Substitutions in a minibinder against TsaE

The target is the tRNA threonylcarbamoyladenosine biosynthesis protein TsaE from Paracoccaceae.

Target sequence: MPNINAESPELELAGVVELADDAATARIGAALGAALAPGDAALLLGSLGAGKTALARAAIAARLRMAGRPPEDIPSPTFTLIQVYEADAPIWHADLYRLDGEDEVLELGLDEAFADAIVFVEWPEKLGALAPTRRLELSLTAPAKGGRRLDWRGKGGGWGRVAAVLERAS

Starting minibinder, the first reference: LPGAEIIVERTPQKIVVTVEAEGQQVQAYWYYEPGVPIDPAEDRAAIERLAKPGLRTLKVLVRLARAA

Folding the sequences together gives this model.
């Protein structure tokens, strides 16, 4: 059997998904939630109102459904900084908008979460040097024509399954 | 953080652990495994595990609120 993986692990996986409406955002979020694993960090970039929270909530809801839980409202962590959900795996949803810098990130315990949990981070610019070197970067923008554009990039190794899901949804 | 309270709410599907102080609160959720009987020792362990990041976060929130 030929070795089919010899050339691929060195390339950064990246792509674009056009999201026509909120339902498309929810579908992509659900696909991500099903594909992510403990130790994966998804860093959500974009301006206020770009759809970051909606994407993360859809992913968390899908992960809970996959673990056999009924769907529920998933609160936003904008004012509480962090929400933690434990089902088949620990899931952290963090919104760092209100933080000043890296000292507070460490105080929250996010560095420990990156090692052991599925972590969604809004406003990941606040992480600075604490950003995990292996991460999924998800940038949401709102083009003038309407809808949303998702630019994604897997930094470091191990993003093949996530990339396949995102490419299939393109 | 003096005066922090830990409040536990149970539903058939989950535990919600709320930590609160000075008008701030943080919540965390532990979802029971479907079809598995609830072990009281595991229940207590989950509360302790969820309260820890909640109290850390609450300390930051209170500090931010005091600075505002």
């Amino acid at each position: 059997m030929p070795n089919i993986n010899a050339e691929s692990p060195e390339l950064e996986l990246a792509g674009v998904v056009e999201l026509a409406d909120d339902a498309a955002t929810a579908r992509i979020g659900a696909a991500l939630g099903a594909a992510l694993a403990p130790g994966d960090a998804a860093l959500l970039l974009g301006s206020l109102g770009a759809g970051k929270t909606a994407l993360a909530r859809a992913a968390i809801a899908a992960r809970l459904r996959m673990a056999g839980r009924p769907p529920e409202d998933i609160p936003s962590p904008t004012f509480t900084l962090i929400q933690v959900y434990e089902a088949d795996a620990p899931i952290w949803h963090a919104d760092l908008y209100r933080l000043d810098g890296e000292d507070e990130v460490l105080e929250l315990g996010l560095d420990e979460a990156f090692a052991d949990a599925i972590v969604f981070v809004e406003w990941p610019e606040k992480l600075g040097a604490l950003a995990p070197t292996r991460r999924l970067e998800l940038s949401l923008t709102a083009p003038a024509k309407g809808g949303r554009r998702l630019d994604w990039r897997g930094k470091g190794g191990g993003w093949g399954r996530v990339a396949a899901v995102l490419e299939r949804a393109s | 953080l003096p005066g922090a309270e830990i409040i536990v709410e149970r539903t058939p599907q989950k535990i919600v652990v709320t930590v609160e102080a000075e008008g701030q609160q943080v919540q965390a959720y532990w979802y029971y495994e479907p079809g598995v009987p609830i072990d009281p020792a595991e229940d207590r362990a989950a509360i302790e595990r969820l309260a820890k990041p909640g109290l850390r976060t609450l300390k930051v929130l209170v500090r931010l609120a005091r600075a505002a």

All structures and binding outcomes here come from computation, not from measurement.

What does Y29F+P34D+A51L+P53T do? Binder Y29 lies against target P75 and Y85, P34 against G68, and P53 against V84 and W92, while A51 has no steady partner. The modelled interaction gets much weaker. The substituted positions keep their contacts and binder R56 gains target E107 and L108, but binder A28 and L50 lose target V84 and E86. No single substitution can be blamed.

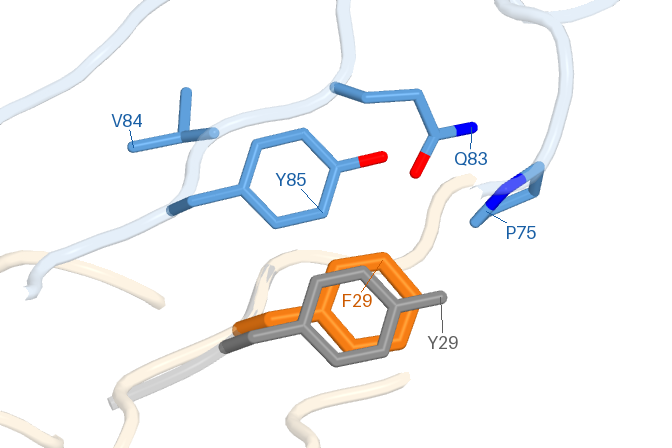
Y29F near target P75, V84 and Y85, with the old side chain gray, the new one orange and the target blue. Dashes in these pictures mark polar contacts in a single prediction; the text counts only contacts that most of the models share.

How does Y29F+Y31H+E33L+K59N fare? Binder Y29 and Y31 pair their backbone with the target strand at V84 and E86, and Y31 also contacts target L64, R69, E72 and Y85. Binder E33 and K59 only graze target R69 and E107. This step is predicted to be very harmful. No reliable pose emerges, possibly because histidine cannot fill the space of Y31.

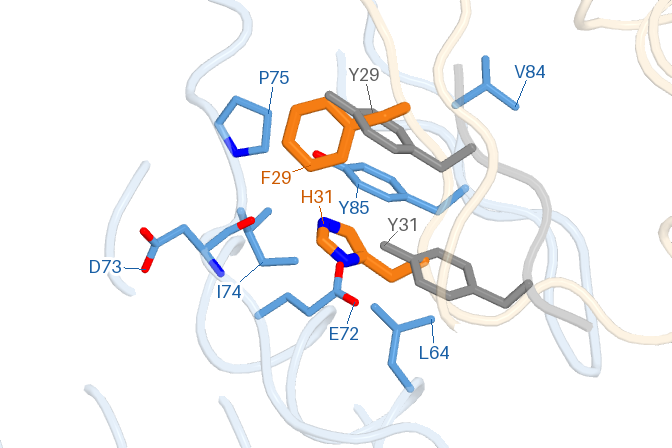
Y31H and Y29F overlaid on the earlier pose, near target L64, E72, P75 and Y85.

What happens with T57W, where the binder's helix meets target L81 and L108? It is predicted to destabilize the complex greatly. Tryptophan reaches target I82, V84 and W92 and hydrogen-bonds to the L108 backbone, but leaves L81. Binder A28, R49 and L50 lose contacts too, suggesting that the bulky ring shifts the binder.

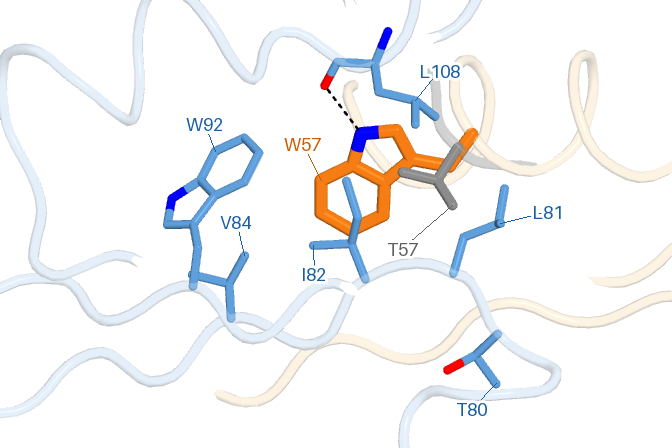
T57W among target L81, I82, V84, W92 and L108.

What about Q27R+Y32L+E33D+L50R? Binder Q27 skims target I82 to V84, Y32 hydrogen-bonds through its backbone to target R69, E33 brushes that arginine, and L50 rests against target E86. The predicted effect is strongly negative. The model cannot place the binder with confidence, so the cause stays open.

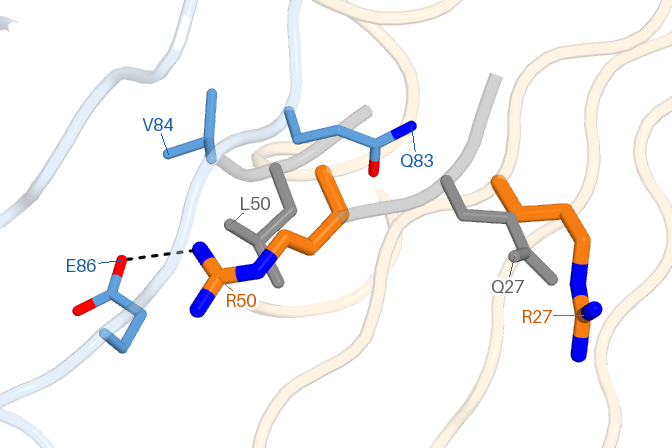
Q27R and L50R near target Q83, V84 and E86.

Does W30F matter, on the binder strand beside target E86? It is expected to help, and it enters the reference. Phenylalanine keeps the same contact, so contacts do not explain the gain. The smaller ring may simply fit more easily.

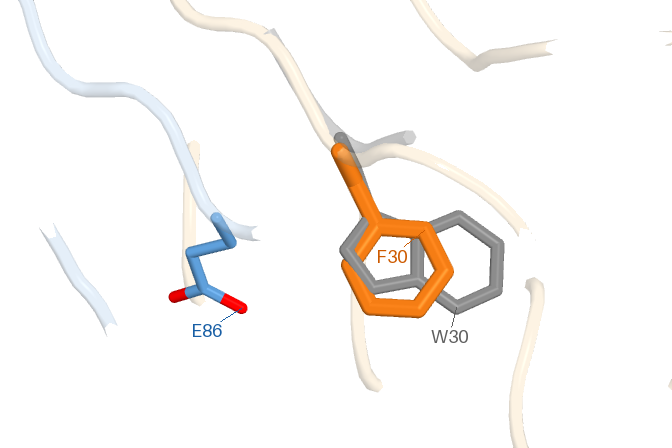
W30F beside target E86.

What comes of P34S, in the binder loop touching target G68 and R69? The modelled interaction gets far weaker. No dependable pose is found. Proline restricts the backbone and may hold this loop in shape.

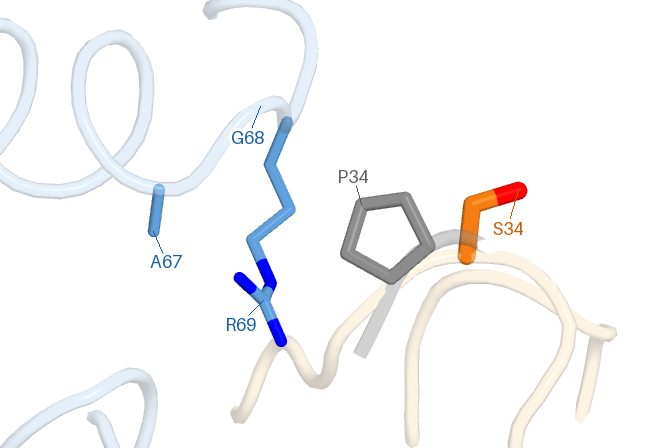
P34S overlaid on the earlier pose, near target A67, G68 and R69.

How does A28I+Y32E compare? Binder A28 touches target V84, and the Y32 backbone bonds to target R69. The pair is expected to hurt badly. Both contacts survive, but binder P34 loses target G68 and binder R49 loses its salt bridge to target E86. Isoleucine may crowd the strand, or the added acid may suit this acidic surface poorly.

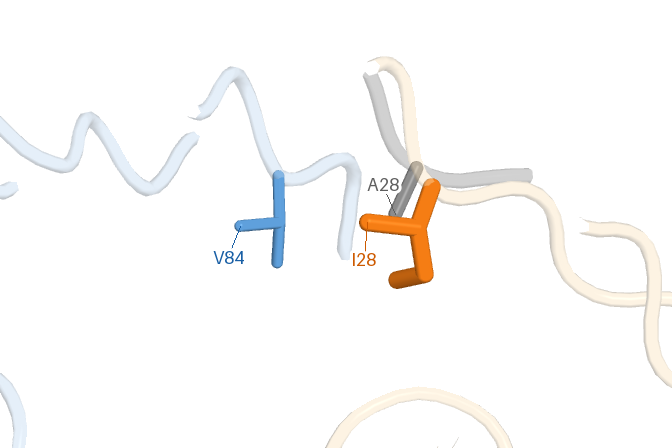
A28I beside target V84.

What if the step is Q27D+Y32E? Binder Q27 lightly touches target Q83 and V84, while Y32 has its backbone bond to target R69. The complex is predicted to be severely destabilized. There is no trustworthy pose. Y32E is common to this step and the previous one, which makes it a suspect, though it is never tested alone.

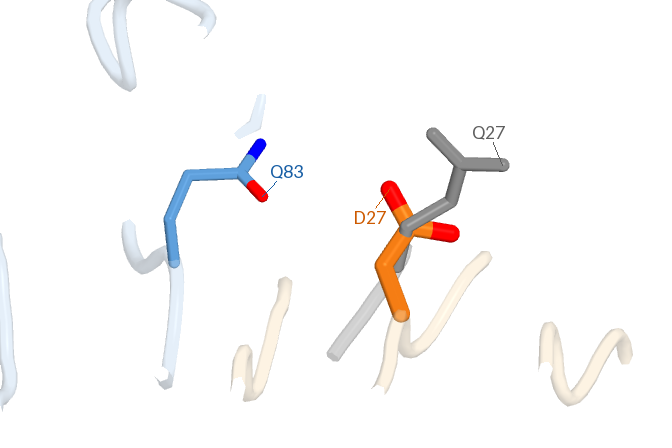
Q27D overlaid on the earlier pose, near target Q83.

What follows from Y31V+L61Q? Binder Y31 contacts target L64, R69, E72, Y85 and A87, and binder L61 lies against target T80 and L81. The predicted effect is heavily negative. The binder finds no convincing placement, plausibly because one substitution removes a broad aromatic surface and the other makes a hydrophobic contact polar.

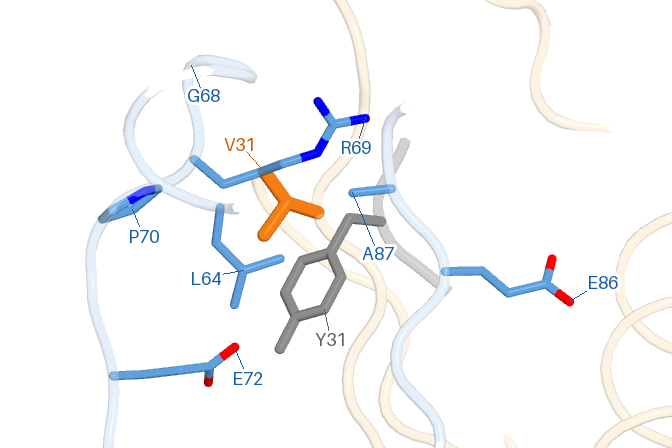
Y31V overlaid on the earlier pose, near target L64, R69, E72 and A87.

What does A4V+A28S+Y32R+K59R change? Binder A4 has no steady contact, A28 meets target V84, Y32 bonds to R69, and K59 grazes E107. The set is predicted to be very harmful. Binder R59 and E33 gain salt bridges to target E112 and R69, but S28 hardly reaches V84 and R32 loses its bond. Binder Y31 and R49 also lose their bonds to target E86. The new salt bridges seem unable to offset disturbed strand pairing.

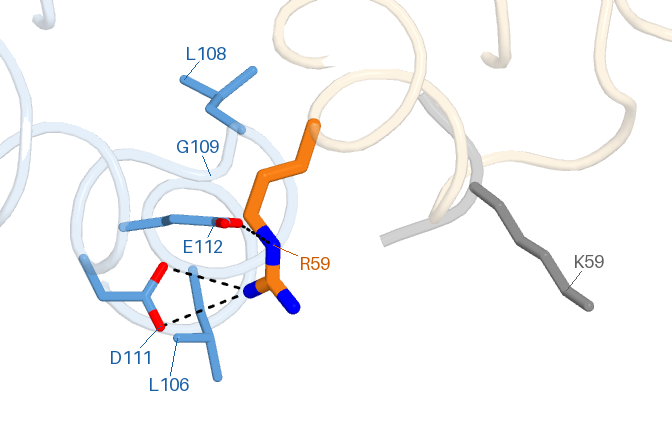
K59R near target L108, D111 and E112, with the old binder overlaid on the new pose.

Where does A28G+P53T lead? Binder A28 and P53 both touch target V84, and P53 also touches W92. The modelled interaction gets stronger, and both substitutions are carried forward. G28 now only skims V84, T53 contacts W92, and binder L50 gains V84. Removing a methyl group may make room, and replacing proline may relax the helix. P53T also appeared in the much weaker first step, so the credit stays with the pair.

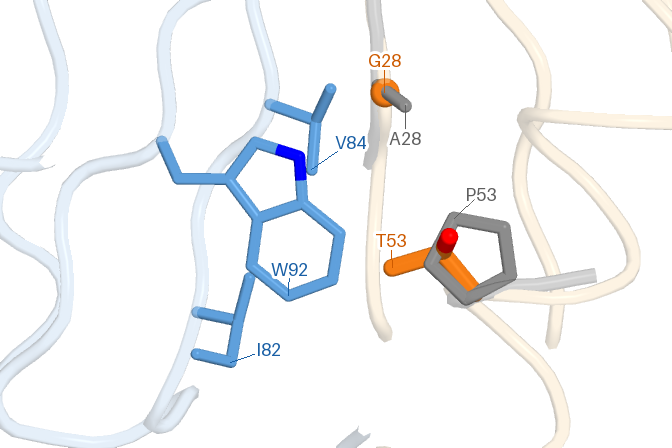
P53T and A28G near target I82, V84 and W92.

What is the effect of Q25R+K59R, at binder positions that just brush target T80 and E107? The step is predicted to be harmless but no improvement, and the reference stands. Both arginines remain marginal contacts, which probably explains why little changes.

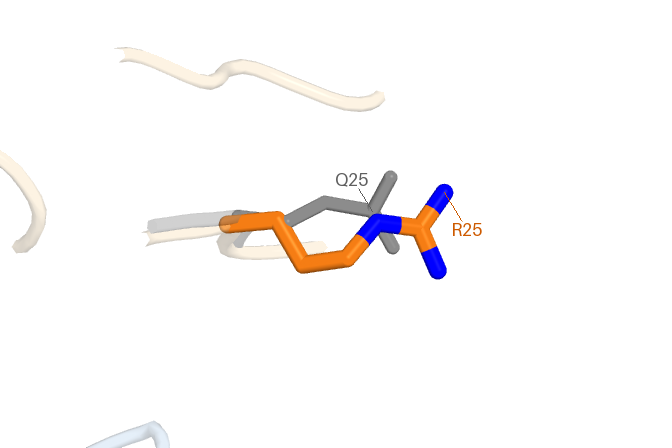
Q25R, with no target residue close enough to draw.

And P40E, at a binder helix position with no steady target contact? The modelled interaction stays about the same, so it is not kept. Glutamate finds no partner either, consistent with a site outside the interface.

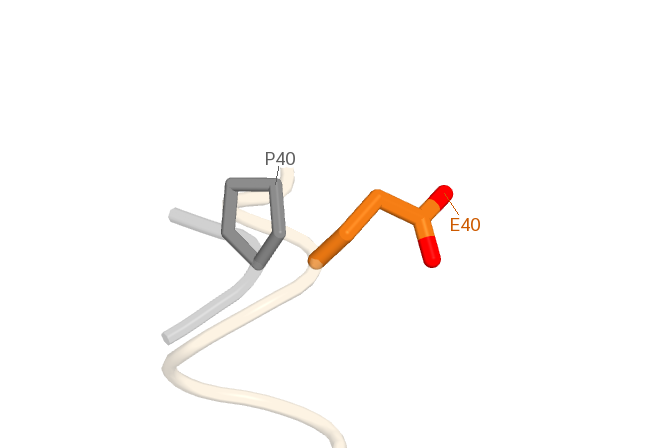
P40E, with no target residue close enough to draw.

How about Q13E's neighbor in spirit, a change of charge, in P34G+R49E+R56D+R63E? Binder P34 touches target G68 and R69, and the binder arginines form salt bridges with target E86, E112 and E107, respectively. This is expected to hurt greatly. No credible pose remains. Acids facing acids should repel, but losing P34 was very harmful by itself in P34S, so the charge effect is not isolated.

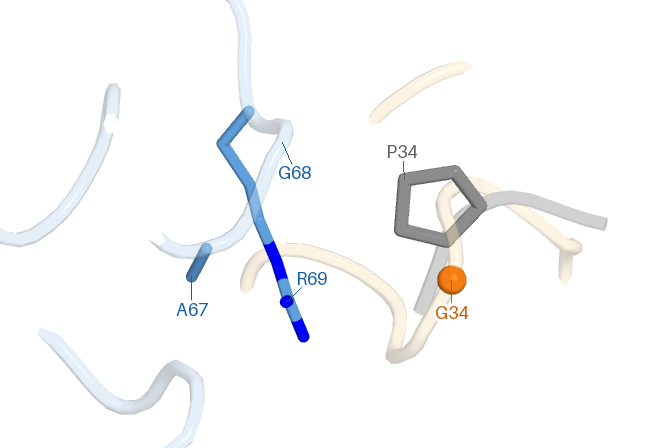
P34G overlaid on the earlier pose, near target A67, G68 and R69.

What does Q13E do, in a binder loop position that currently has no steady partner? The predicted effect is neutral, and the reference is unchanged. E13 makes no lasting contact, so its charge probably matters little.

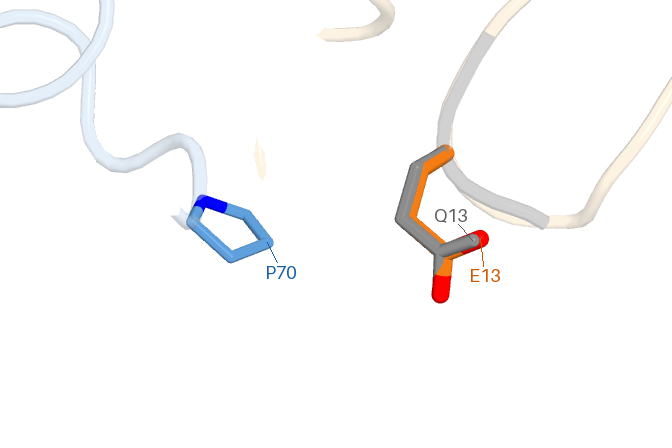
Q13E near target P70.

What about Q13E+Y29F? Binder Q13 lacks a steady contact, while Y29 lies against target Y85 and pairs with the V84 and E86 backbone. The pair is predicted to be harmless, without gain, and is not kept. F29 preserves those contacts, suggesting that the hydroxyl is dispensable.

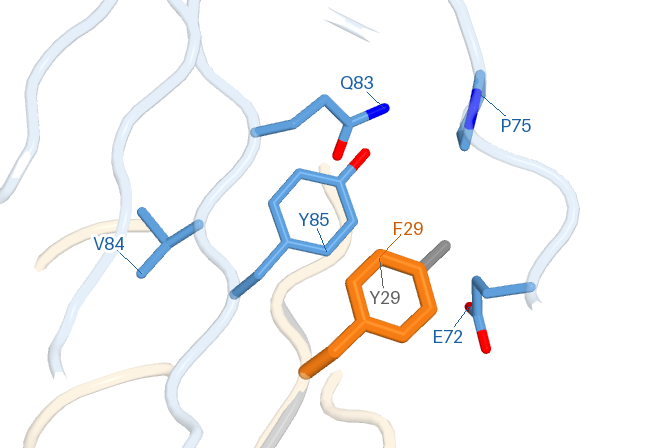
Y29F near target P75, V84 and Y85.

How does K14Q+Y29F+Y32R+K59R fare? Binder K14 forms a salt bridge with target E72, Y29 meets Y85, Y32 bonds to R69, and K59 grazes E107. The step is predicted to stabilize the complex and becomes the reference. Q14 gives up the salt bridge and brushes target D73, F29 adds target P75 and P77, R32 keeps its bond, and R59 stays marginal. Binder Q13 gains a backbone bond to target R69 as Y31 loses its own. Phenylalanine may nestle better against the prolines, but Y29F brought no gain earlier, so the benefit belongs to the combination.

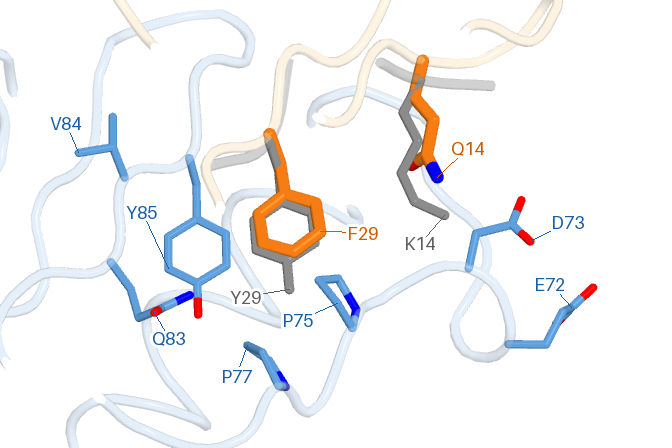
Y29F and K14Q near target E72, D73, P75, P77 and Y85.

The best design overall is K14Q+A28G+Y29F+W30F+Y32R+P53T+K59R. It has a confidently modelled interface and is predicted to bind far better than the start.

Its sequence: LPGAEIIVERTPQQIVVTVEAEGQQVQGFFYREPGVPIDPAEDRAAIERLAKTGLRTLRVLVRLARAA

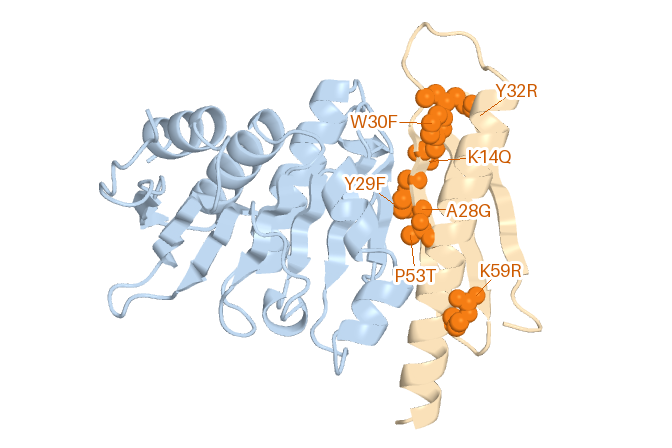
The final complex, with the target pale blue, the binder pale orange and side chains that differ from the start as orange spheres.

What, then, does this target want? The predictions favor a binder strand whose positions 29 and 31 pair with the backbone of target V84 and E86. They favor an aromatic ring at 29 against target P75, P77 and Y85, phenylalanine over tryptophan at 30, and tyrosine at 31 against target L64, R69 and Y85. Proline is preferred at binder 34, and glycine at 28 does well together with threonine at 53.

On the binder helix, the favored design places compact T57 and hydrophobic V60 and L61 around target L81, with T57 and V60 also reaching L108. Binder R49, R56 and R63 face the target's acidic E86, E112 and E107. The predictions argue against tryptophan at binder 57 and against replacing P34. Less certainly, because these substitutions came in groups, they discourage a smaller side chain at 31, a larger one at 28, a polar one at 61, and acids at 32 or in place of the salt-bridging arginines.